# Substitutions in a minibinder against D-alanyl-D-alanine dipeptidase

The target is bacterial D-alanyl-D-alanine dipeptidase.

Target sequence: MVVADTVRADTVAPPPPAPLPPLPDGFVRLREVAPGIAQEMRYATAYNFIGEPIDGYLAPECILAEEAATALAGVAQTLARSGLGLKVYDCYRPQTAVNHFARWTGVPDQSMKEAFYPAEPKGSLFSRGYISTRSGHSRGATVDLTLVRLPATASVLTTFPTADGPLPRCDQPLGPDGRLDEGDLDMGTAYDCFTHLASTDSGGITAAARRNRDRLRAAMSVAGFRNYSKEWWHFSLRDEPHPRTYFDFPVE

Starting binder sequence: DDDEQSVEEKIEGTLLAMYYITKELIKMVKAGKEEDIAKMKQSVEMLKVLIKDLEELVEEYEKDLKNK

Co-folded model of the target and the binder:
């Protein structure tokens, strides 16, 4: 994923890419397993709750334990029968990135508040359980994702909002005075909206968003993922291959 | 395995947040810039919020210990 305020430059043939660094045994890049899954890897960009690229994300890649990637590919195949697809926002998250979240709480700037935590004091994101000193994402079998209509694209935005411009409200209805249409089905909040409305079973969302959340959860559950009840987008494979290891290799 | 954090983990995270806030306050005091005053006041207000959060978490922790 390029920086949020750039457009794609696809009119010049790039040089052949350097070989990708090897991953630890048992890990794969999702784009090699399930290329039809759209990827919008926000933590490699400035469009995230911190407002800058997150430490440890050297490339906009979704890395997963092979078992999780294979299961997710199956979800995508099943959803495609109904004209739906997946878009991933985050996958394996290095401990280095999680440590960046902790340091960020000390920074007084709250320029990304409207887009990600309009209802929460910044400092309370730890105490209220929205962010953690050790994340299940660092074990390699957790994904953050949403539903899209096929054909899926990495992003429908030509640029991402920045701290300097108008920021979309993440917890309001879609529209010019509320949430930005980001190309996914209406899930009731944007991704990484730290609010009670992001709880998967929240009663404060529309019937359409309820149906979309239920559809995502059912499809993921059949494939062996469990949902985190505070976050409609967050799913972990029940039978994780590394259930007690928090990795810290770079995303590249 | 549930992704829900334990009360102990929430306490640790809260204390870590307070630690980083105090580090940034110390930097701003040493810099002595008038333009930082508004940020310093915001940091103090955040510490007040976190102390209240911590009080609630410690009460929850006490209940957990009594139920063991």
């Amino acid at each position: 994923m390029v920086v949020a305020d750039t457009v794609r430059a696809d009119t010049v043939a790039p040089p052949p890419p350097a070989p990708l660094p090897p991953l630890p045994d048992g890990f794969v890049r999702l784009r090699e397993v399930a290329p039809g899954i759209a990827q919008e890897m926000r933590y490699a960009t400035a469009y995230n709750f911190i407002g800058e690229p997150i430490d440890g994300y050297l490339a906009p890649e979704c890395i997963l334990a092979e078992e999780a990637a294979t299961a997710l590919a199956g979800v995508a195949q099943t959803l495609a029968r109904s004209g739906l697809g997946l878009k991933v926002y985050d996958c394996y998250r290095p401990q280095t990135a999680v440590n960046h979240f902790a340091r960020w709480t000390g920074v007084p700037d709250q320029s990304m508040k409207e887009a990600f935590y309009p209802a929460e004091p910044k400092g309370s994101l730890f105490s209220r359980g929205y962010i953690s000193t050790r994340s299940g994402h660092s074990r390699g079998a957790t994904v953050d994702l949403t539903l899209v209509r096929l054909p899926a694209t990495a992003s429908v935005l030509t640029t991402f909002p920045t701290a300097d411009g108008p920021l979309p409200r993440c917890d309001q209805p879609l529209g010019p005075d509320g949430r930005l249409d980001e190309g996914d089905l209406d899930m009731g909040t944007a991704y990484d909206c730290f609010t009670h409305l992001a709880s998967t079973d929240s009663g404060g969302i529309t019937a359409a968003a309820r149906r979309n959340r239920d559809r995502l959860r059912a499809a993921m559950s059949v494939a062996g993922f469990r949902n985190y009840s505070k976050e409609w987008w967050h799913f972990s494979l029940r039978d994780e291959p590394h259930p007690r290891t928090y990795f810290d290799f770079p995303v590249e | 395995d549930d992704d829900e954090q334990s009360v102990e983990e929430k306490i640790e995270g809260t204390l870590l947040a307070m630690y980083y806030i105090t580090k940034e306050l110390i930097k701003m005091v040493k810099a002595g810039k008038e333009e930082d005053i508004a940020k310093m006041k915001q940091s103090v207000e955040m510490l007040k919020v976190l102390i209240k959060d911590l009080e609630e978490l410690v009460e929850e922790y006490e209940k957990d210990l009594k139920n063991k």

All structures and binding effects described here are computed predictions, with no experimental measurement behind them.

1. With leucine in place of Ala17, in the binder's first helix, the variant underperforms the starting design in silico by a wide margin. Alanine rests against the target's Thr105, whereas with leucine the model cannot place the binder reliably. A branched, wholly nonpolar side chain may suit this spot poorly, though there are no dependable new contacts to confirm it.

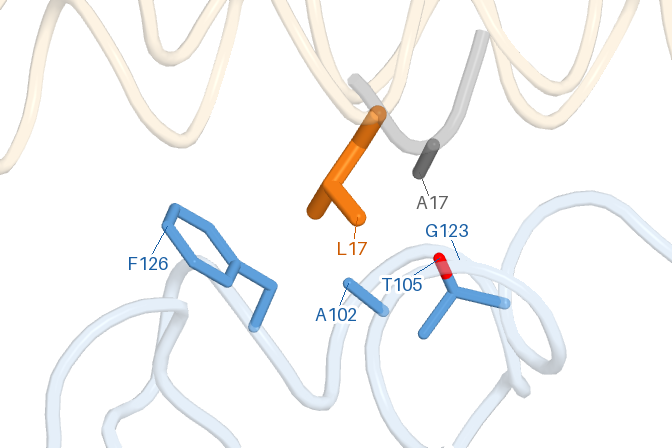
Leucine (orange) in place of the binder's Ala17 (gray), with target residues Ala102, Thr105, Gly123 and Phe126 in blue. Each close-up shows one of several predicted models, with close polar atoms joined by dashes; only those that persist from model to model count as bonds in the text.

2. Methionine replaces Gly13 in the binder's first helix, and predicted affinity falls below that of the starting design. Glycine only grazes the target's Phe126 and Thr133, and methionine settles against both. Other contacts shift in both directions, and the losses include the salt bridge from binder Asp3 to target Arg139. Filling a gap may cost more elsewhere than it gains locally.

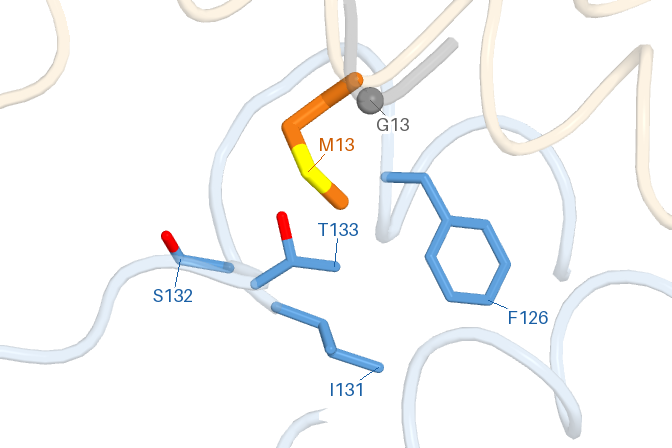
Methionine in place of the binder's Gly13, with target residues Phe126, Ile131, Ser132 and Thr133.

3. Aspartate in place of Tyr20, also in the first helix, makes the binder far less likely to bind, by the model. Tyrosine lies against the target's Ala102 and Arg103, while the variant has no trustworthy bound arrangement. An acid might seem a natural partner for arginine, but a short, charged side chain probably cannot replace the broad surface of a ring.

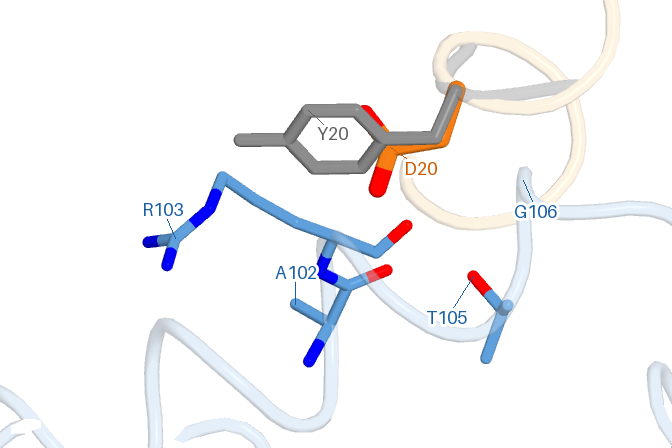
Aspartate in place of the binder's Tyr20, laid onto the earlier design's pose, with target residues Ala102 and Arg103.

4. Tyrosine takes the place of Glu24 in the binder's first helix, and predicted affinity is essentially unchanged. The contact moves from the target's Gly106 to Pro108, while binder Met46 loses its hold on target Pro121, Lys122 and Gly123. Rings often sit well on proline, so the gain and loss may cancel. The starting design remains the best design so far.

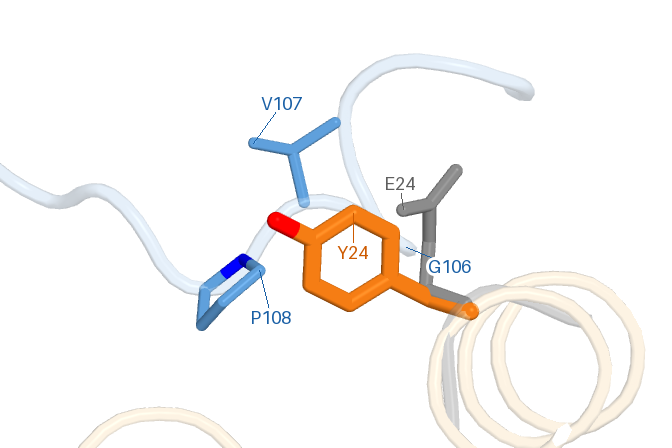
Tyrosine in place of the binder's Glu24, with target residues Gly106, Val107 and Pro108.

5. The variant with glutamine in place of the binder's Tyr20 underperforms in silico. Glutamine keeps the contact with target Ala102 but gives up Arg103, and binder Asp3 loses its salt bridge to target Arg139. New contacts elsewhere, such as binder Gln42 against target Pro108, apparently do not make up for trading a flat ring for a flexible amide.

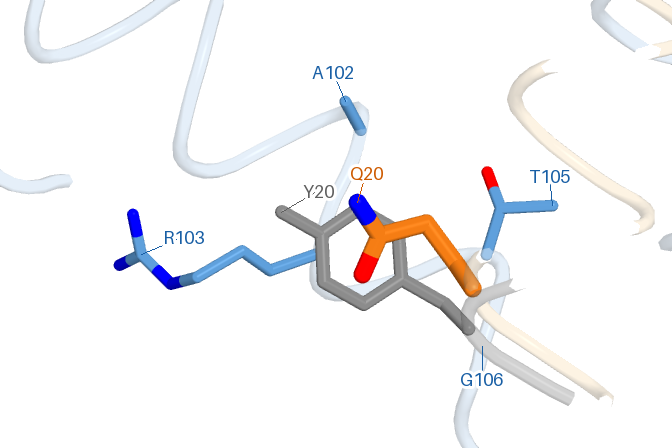
Glutamine in place of the binder's Tyr20, with target residues Ala102, Arg103, Thr105 and Gly106.

6. When tyrosine replaces Ile21 in the binder's first helix, predicted affinity falls. Isoleucine hardly reaches the target's Thr105 and Gly106; tyrosine presses against both and hydrogen-bonds to the Thr105 backbone. However, binder Asp3 loses its hydrogen bond to target Ser236, and binder Met46 leaves target Lys122. The larger residue may win its contacts by nudging the rest of the binder out of position.

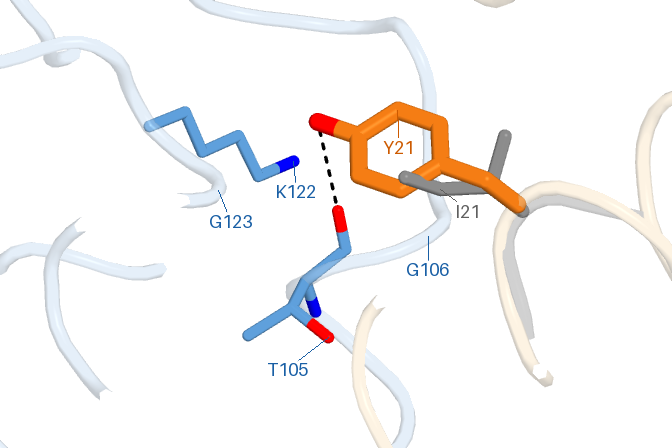
Tyrosine in place of the binder's Ile21, with target residues Thr105, Gly106, Lys122 and Gly123.

7. With arginine in place of the binder's Tyr20, predicted affinity falls steeply. The side chain still meets target Ala102 but no longer Arg103, and binder Leu16 comes away from Ala102. Repulsion between the new arginine and the target's Arg103 plausibly adds to the cost of removing the aromatic ring.

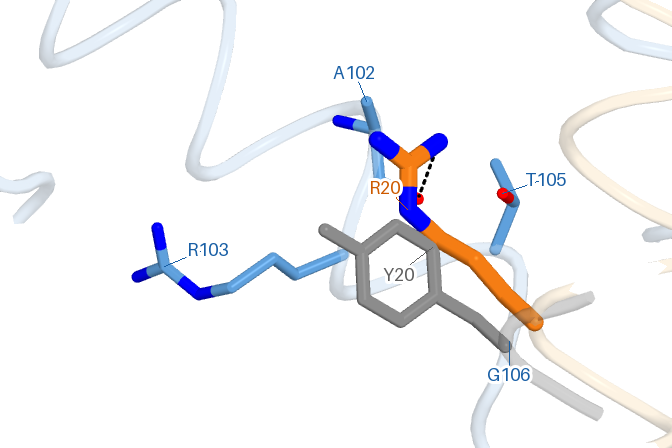
Arginine in place of the binder's Tyr20, with target residues Ala102 and Arg103.

8. Isoleucine in place of Ser43, in the second helix, leaves the binder less likely to bind, by the model. Serine only brushes the target's Pro108, while isoleucine makes a nonpolar contact with it and binder Met46 loses target Pro121. That exchange does not clearly explain the decline.

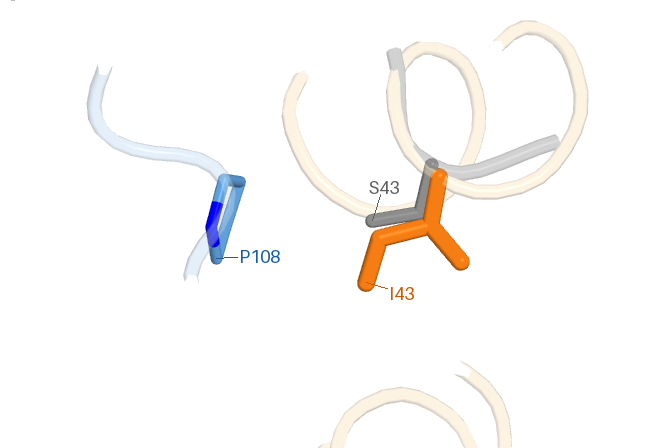
Isoleucine in place of the binder's Ser43, with target residue Pro108.

9. Lysine replaces the binder's Ala17, and the variant greatly underperforms in silico. Alanine's modest contact with target Thr105 gives way to a complex too uncertain to interpret. One possible reason is that lysine brings a positive charge into a confined spot near the target's Lys122, where it would have to shed water without an acidic partner.

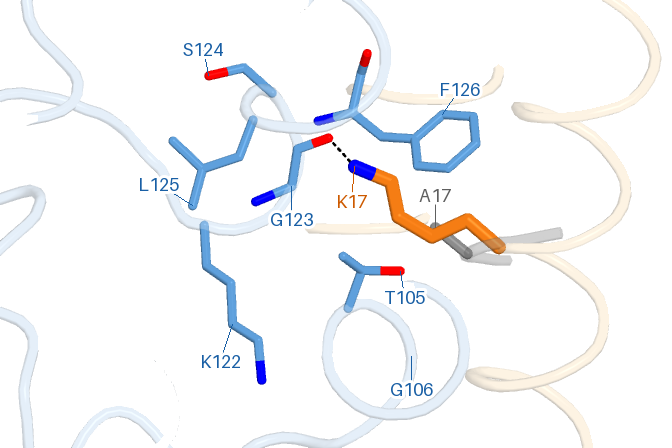
Lysine in place of the binder's Ala17, with target residues Thr105, Lys122, Gly123 and Phe126.

10. Putting lysine in place of Leu50, in the binder's second helix, makes predicted affinity fall sharply. Leucine covers the target's Gly123, and with lysine the model finds no convincing way to seat the binder. Because glycine has no side chain, a partner can lie close to its backbone, and such a close fit probably tolerates a nonpolar group better than a charge.

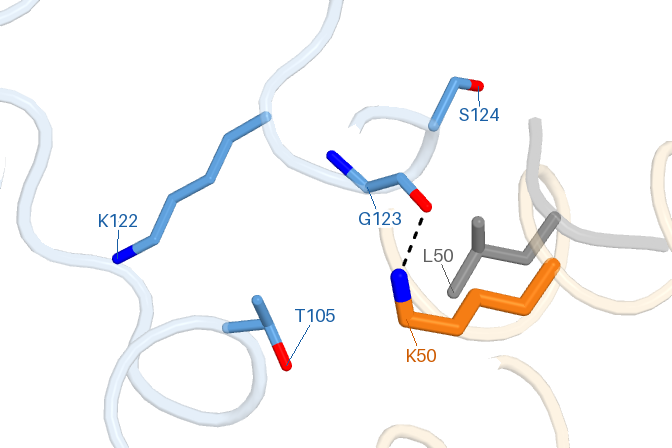
Lysine in place of the binder's Leu50, with target residues Lys122, Gly123 and Ser124.

11. With valine in place of Tyr20, the binder is much less likely to bind, by the model. Valine touches the target's Ala102 and Arg103 as tyrosine does, but binder Gln5 loses target Ile131 and Ser132, among other shifts. Reaching the same neighbours seems insufficient: valine offers less surface than a ring, and its branching next to the backbone is unfavorable in a helix.

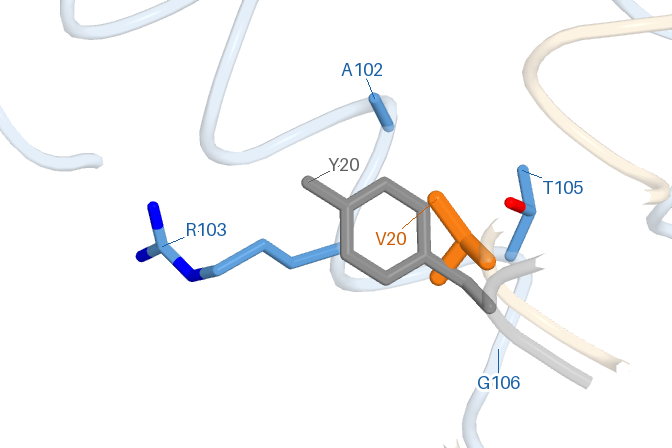
Valine in place of the binder's Tyr20, with target residues Ala102, Arg103, Thr105 and Gly106.

12. Threonine in place of Val49, in the binder's second helix, performs about as well in silico as the best design so far. The side chains are similar in shape, and each rests on the target's Pro121, which may explain the tolerance. Elsewhere, binder Asp2 gains a salt bridge to target Arg226 while binder Met46 loses target Pro121 and Gly123. The substitution is not kept.

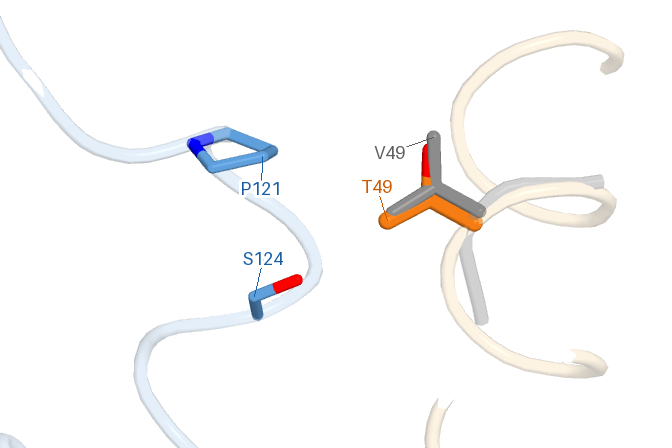
Threonine in place of the binder's Val49, with target residues Pro121 and Ser124.

13. Tryptophan in place of the binder's Tyr20 leaves predicted affinity about level. It preserves the contacts with target Ala102 and Arg103, although binder Asp3 loses its salt bridge to target Arg139. Since aspartate, glutamine, arginine and valine all underperform here, the position appears to need a large aromatic face more than tyrosine's hydroxyl. Tyrosine stays.

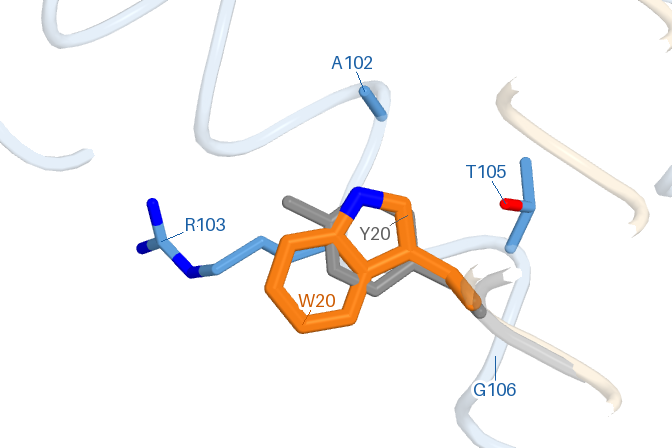
Tryptophan in place of the binder's Tyr20, with target residues Ala102 and Arg103.

14. Glutamate replaces Asp1 in the binder's N-terminal loop, and the variant is about equally likely to bind, by the model. Aspartate lies against target Arg226, with a backbone hydrogen bond, but also sits near the like-charged target Glu240. Glutamate makes no lasting contact, so lost attraction and relieved repulsion may balance. The starting design is still the best design so far.

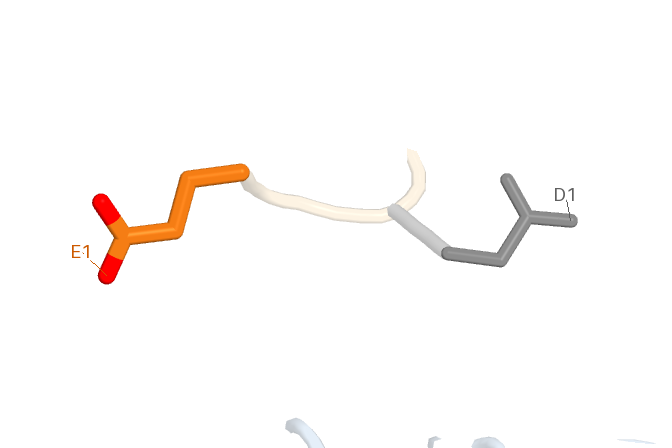
Glutamate in place of the binder's Asp1, with the old binder laid onto the new pose and no target residue close enough to draw.

15. With glutamate in place of Asp2, in the same binder loop, the variant outperforms the starting design in silico. Aspartate scarcely reaches the target's Arg226, whereas glutamate, longer by a methylene group, lies along it and forms a salt bridge. The loop's other contacts rearrange: binder Asp1 gains target Tyr228 and hydrogen bonds to Ser229, while binder Asp3 gives up target Arg139, His234 and Ser236. The benefit probably reflects both the reach and the rearrangement, since a similar bridge in variant 12 brings no net gain. Glu2 is carried forward in the new best design so far.

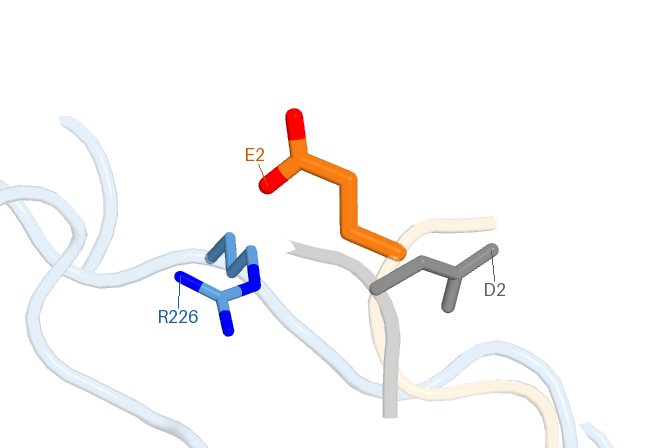
Glutamate in place of the binder's Asp2, with target residue Arg226.

16. Tyrosine takes the place of Leu57 in the binder's second helix, and predicted affinity falls far below that of the Glu2 design. Both side chains touch the target's Ser127, and tyrosine adds a hydrogen bond to its backbone. Yet binder Gln5 loses its hydrogen bonds to the backbone of target Gly129 and Ile131, and binder Asp1 leaves target Tyr228. The bulky ring may unsettle the binder's N-terminal loop, and leucine is retained.

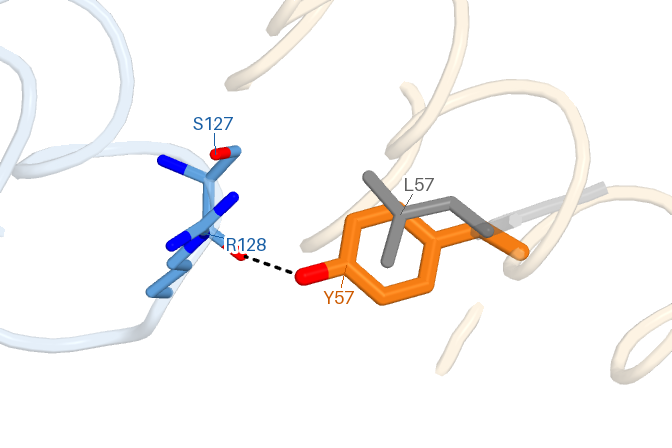
Tyrosine in place of the binder's Leu57, with target residues Ser127 and Arg128.

17. When glutamine replaces the binder's Ala17, predicted affinity rises above that of the Glu2 design. Alanine leans only on target Thr105. Glutamine keeps that contact, extends to target Gly123 and Phe126, and hydrogen-bonds to the backbone of Thr105 and Lys122. Nearby, binder Thr14 gains a hydrogen bond to the backbone of target Ser127, while binder Leu16 leaves target Ala102. Set beside leucine and lysine, this suggests that the site has room for a longer side chain if its tip is neutral and can pair with backbone groups. Gln17 is kept.

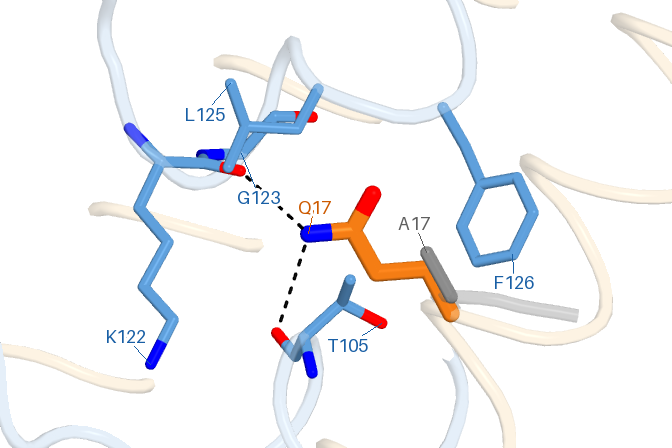
Glutamine in place of the binder's Ala17, with target residues Thr105, Lys122, Gly123 and Phe126.

The best design overall carries glutamate in place of Asp2 and glutamine in place of Ala17. It outperforms the starting design in silico by a large margin, and its interface is predicted with confidence.

Final binder sequence: DEDEQSVEEKIEGTLLQMYYITKELIKMVKAGKEEDIAKMKQSVEMLKVLIKDLEELVEEYEKDLKNK

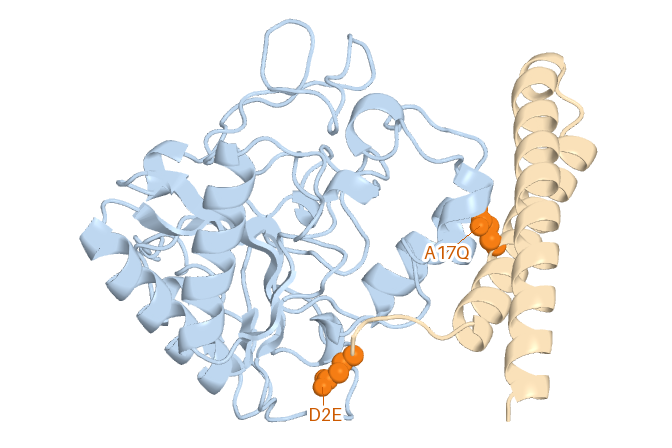
The whole final complex, with the target in pale blue, the binder in pale orange and the binder's Glu2 and Gln17 side chains as orange spheres.

Against this target, the predictions favor an acidic N-terminal loop on the binder. Its Glu2 and Asp3 pair with target Arg226, and its Glu4 with target Lys230, with the longer acid preferred at position 2. Binder Gln5 ties the loop to the backbone of target Gly129 and Ile131.

In the binder's first helix, they favor a neutral amide at position 17, bridging the backbones of target Thr105 and Lys122, and a large aromatic residue at position 20, over target Ala102 and Arg103. In the second helix, binder Met46 and Val49 cover the target stretch from Pro121 to Gly123, and binder Asp53 hydrogen-bonds to target Ser124 and Ser127, although positions 46 and 53 are untested by substitution. Leucine is strongly preferred to tyrosine at binder position 57 and to lysine at position 50, even though Leu50 is not among the final contacts. Threonine at 49, tyrosine at 24 and glutamate at 1 are tolerated without benefit.

The predictions argue against leucine or lysine at binder position 17, nonaromatic residues at 20, and the bulkier replacements tried at 13, 21 and 43. Those bulkier residues all gain local contacts yet lower predicted affinity, so a new contact is best judged together with what happens across the rest of the interface.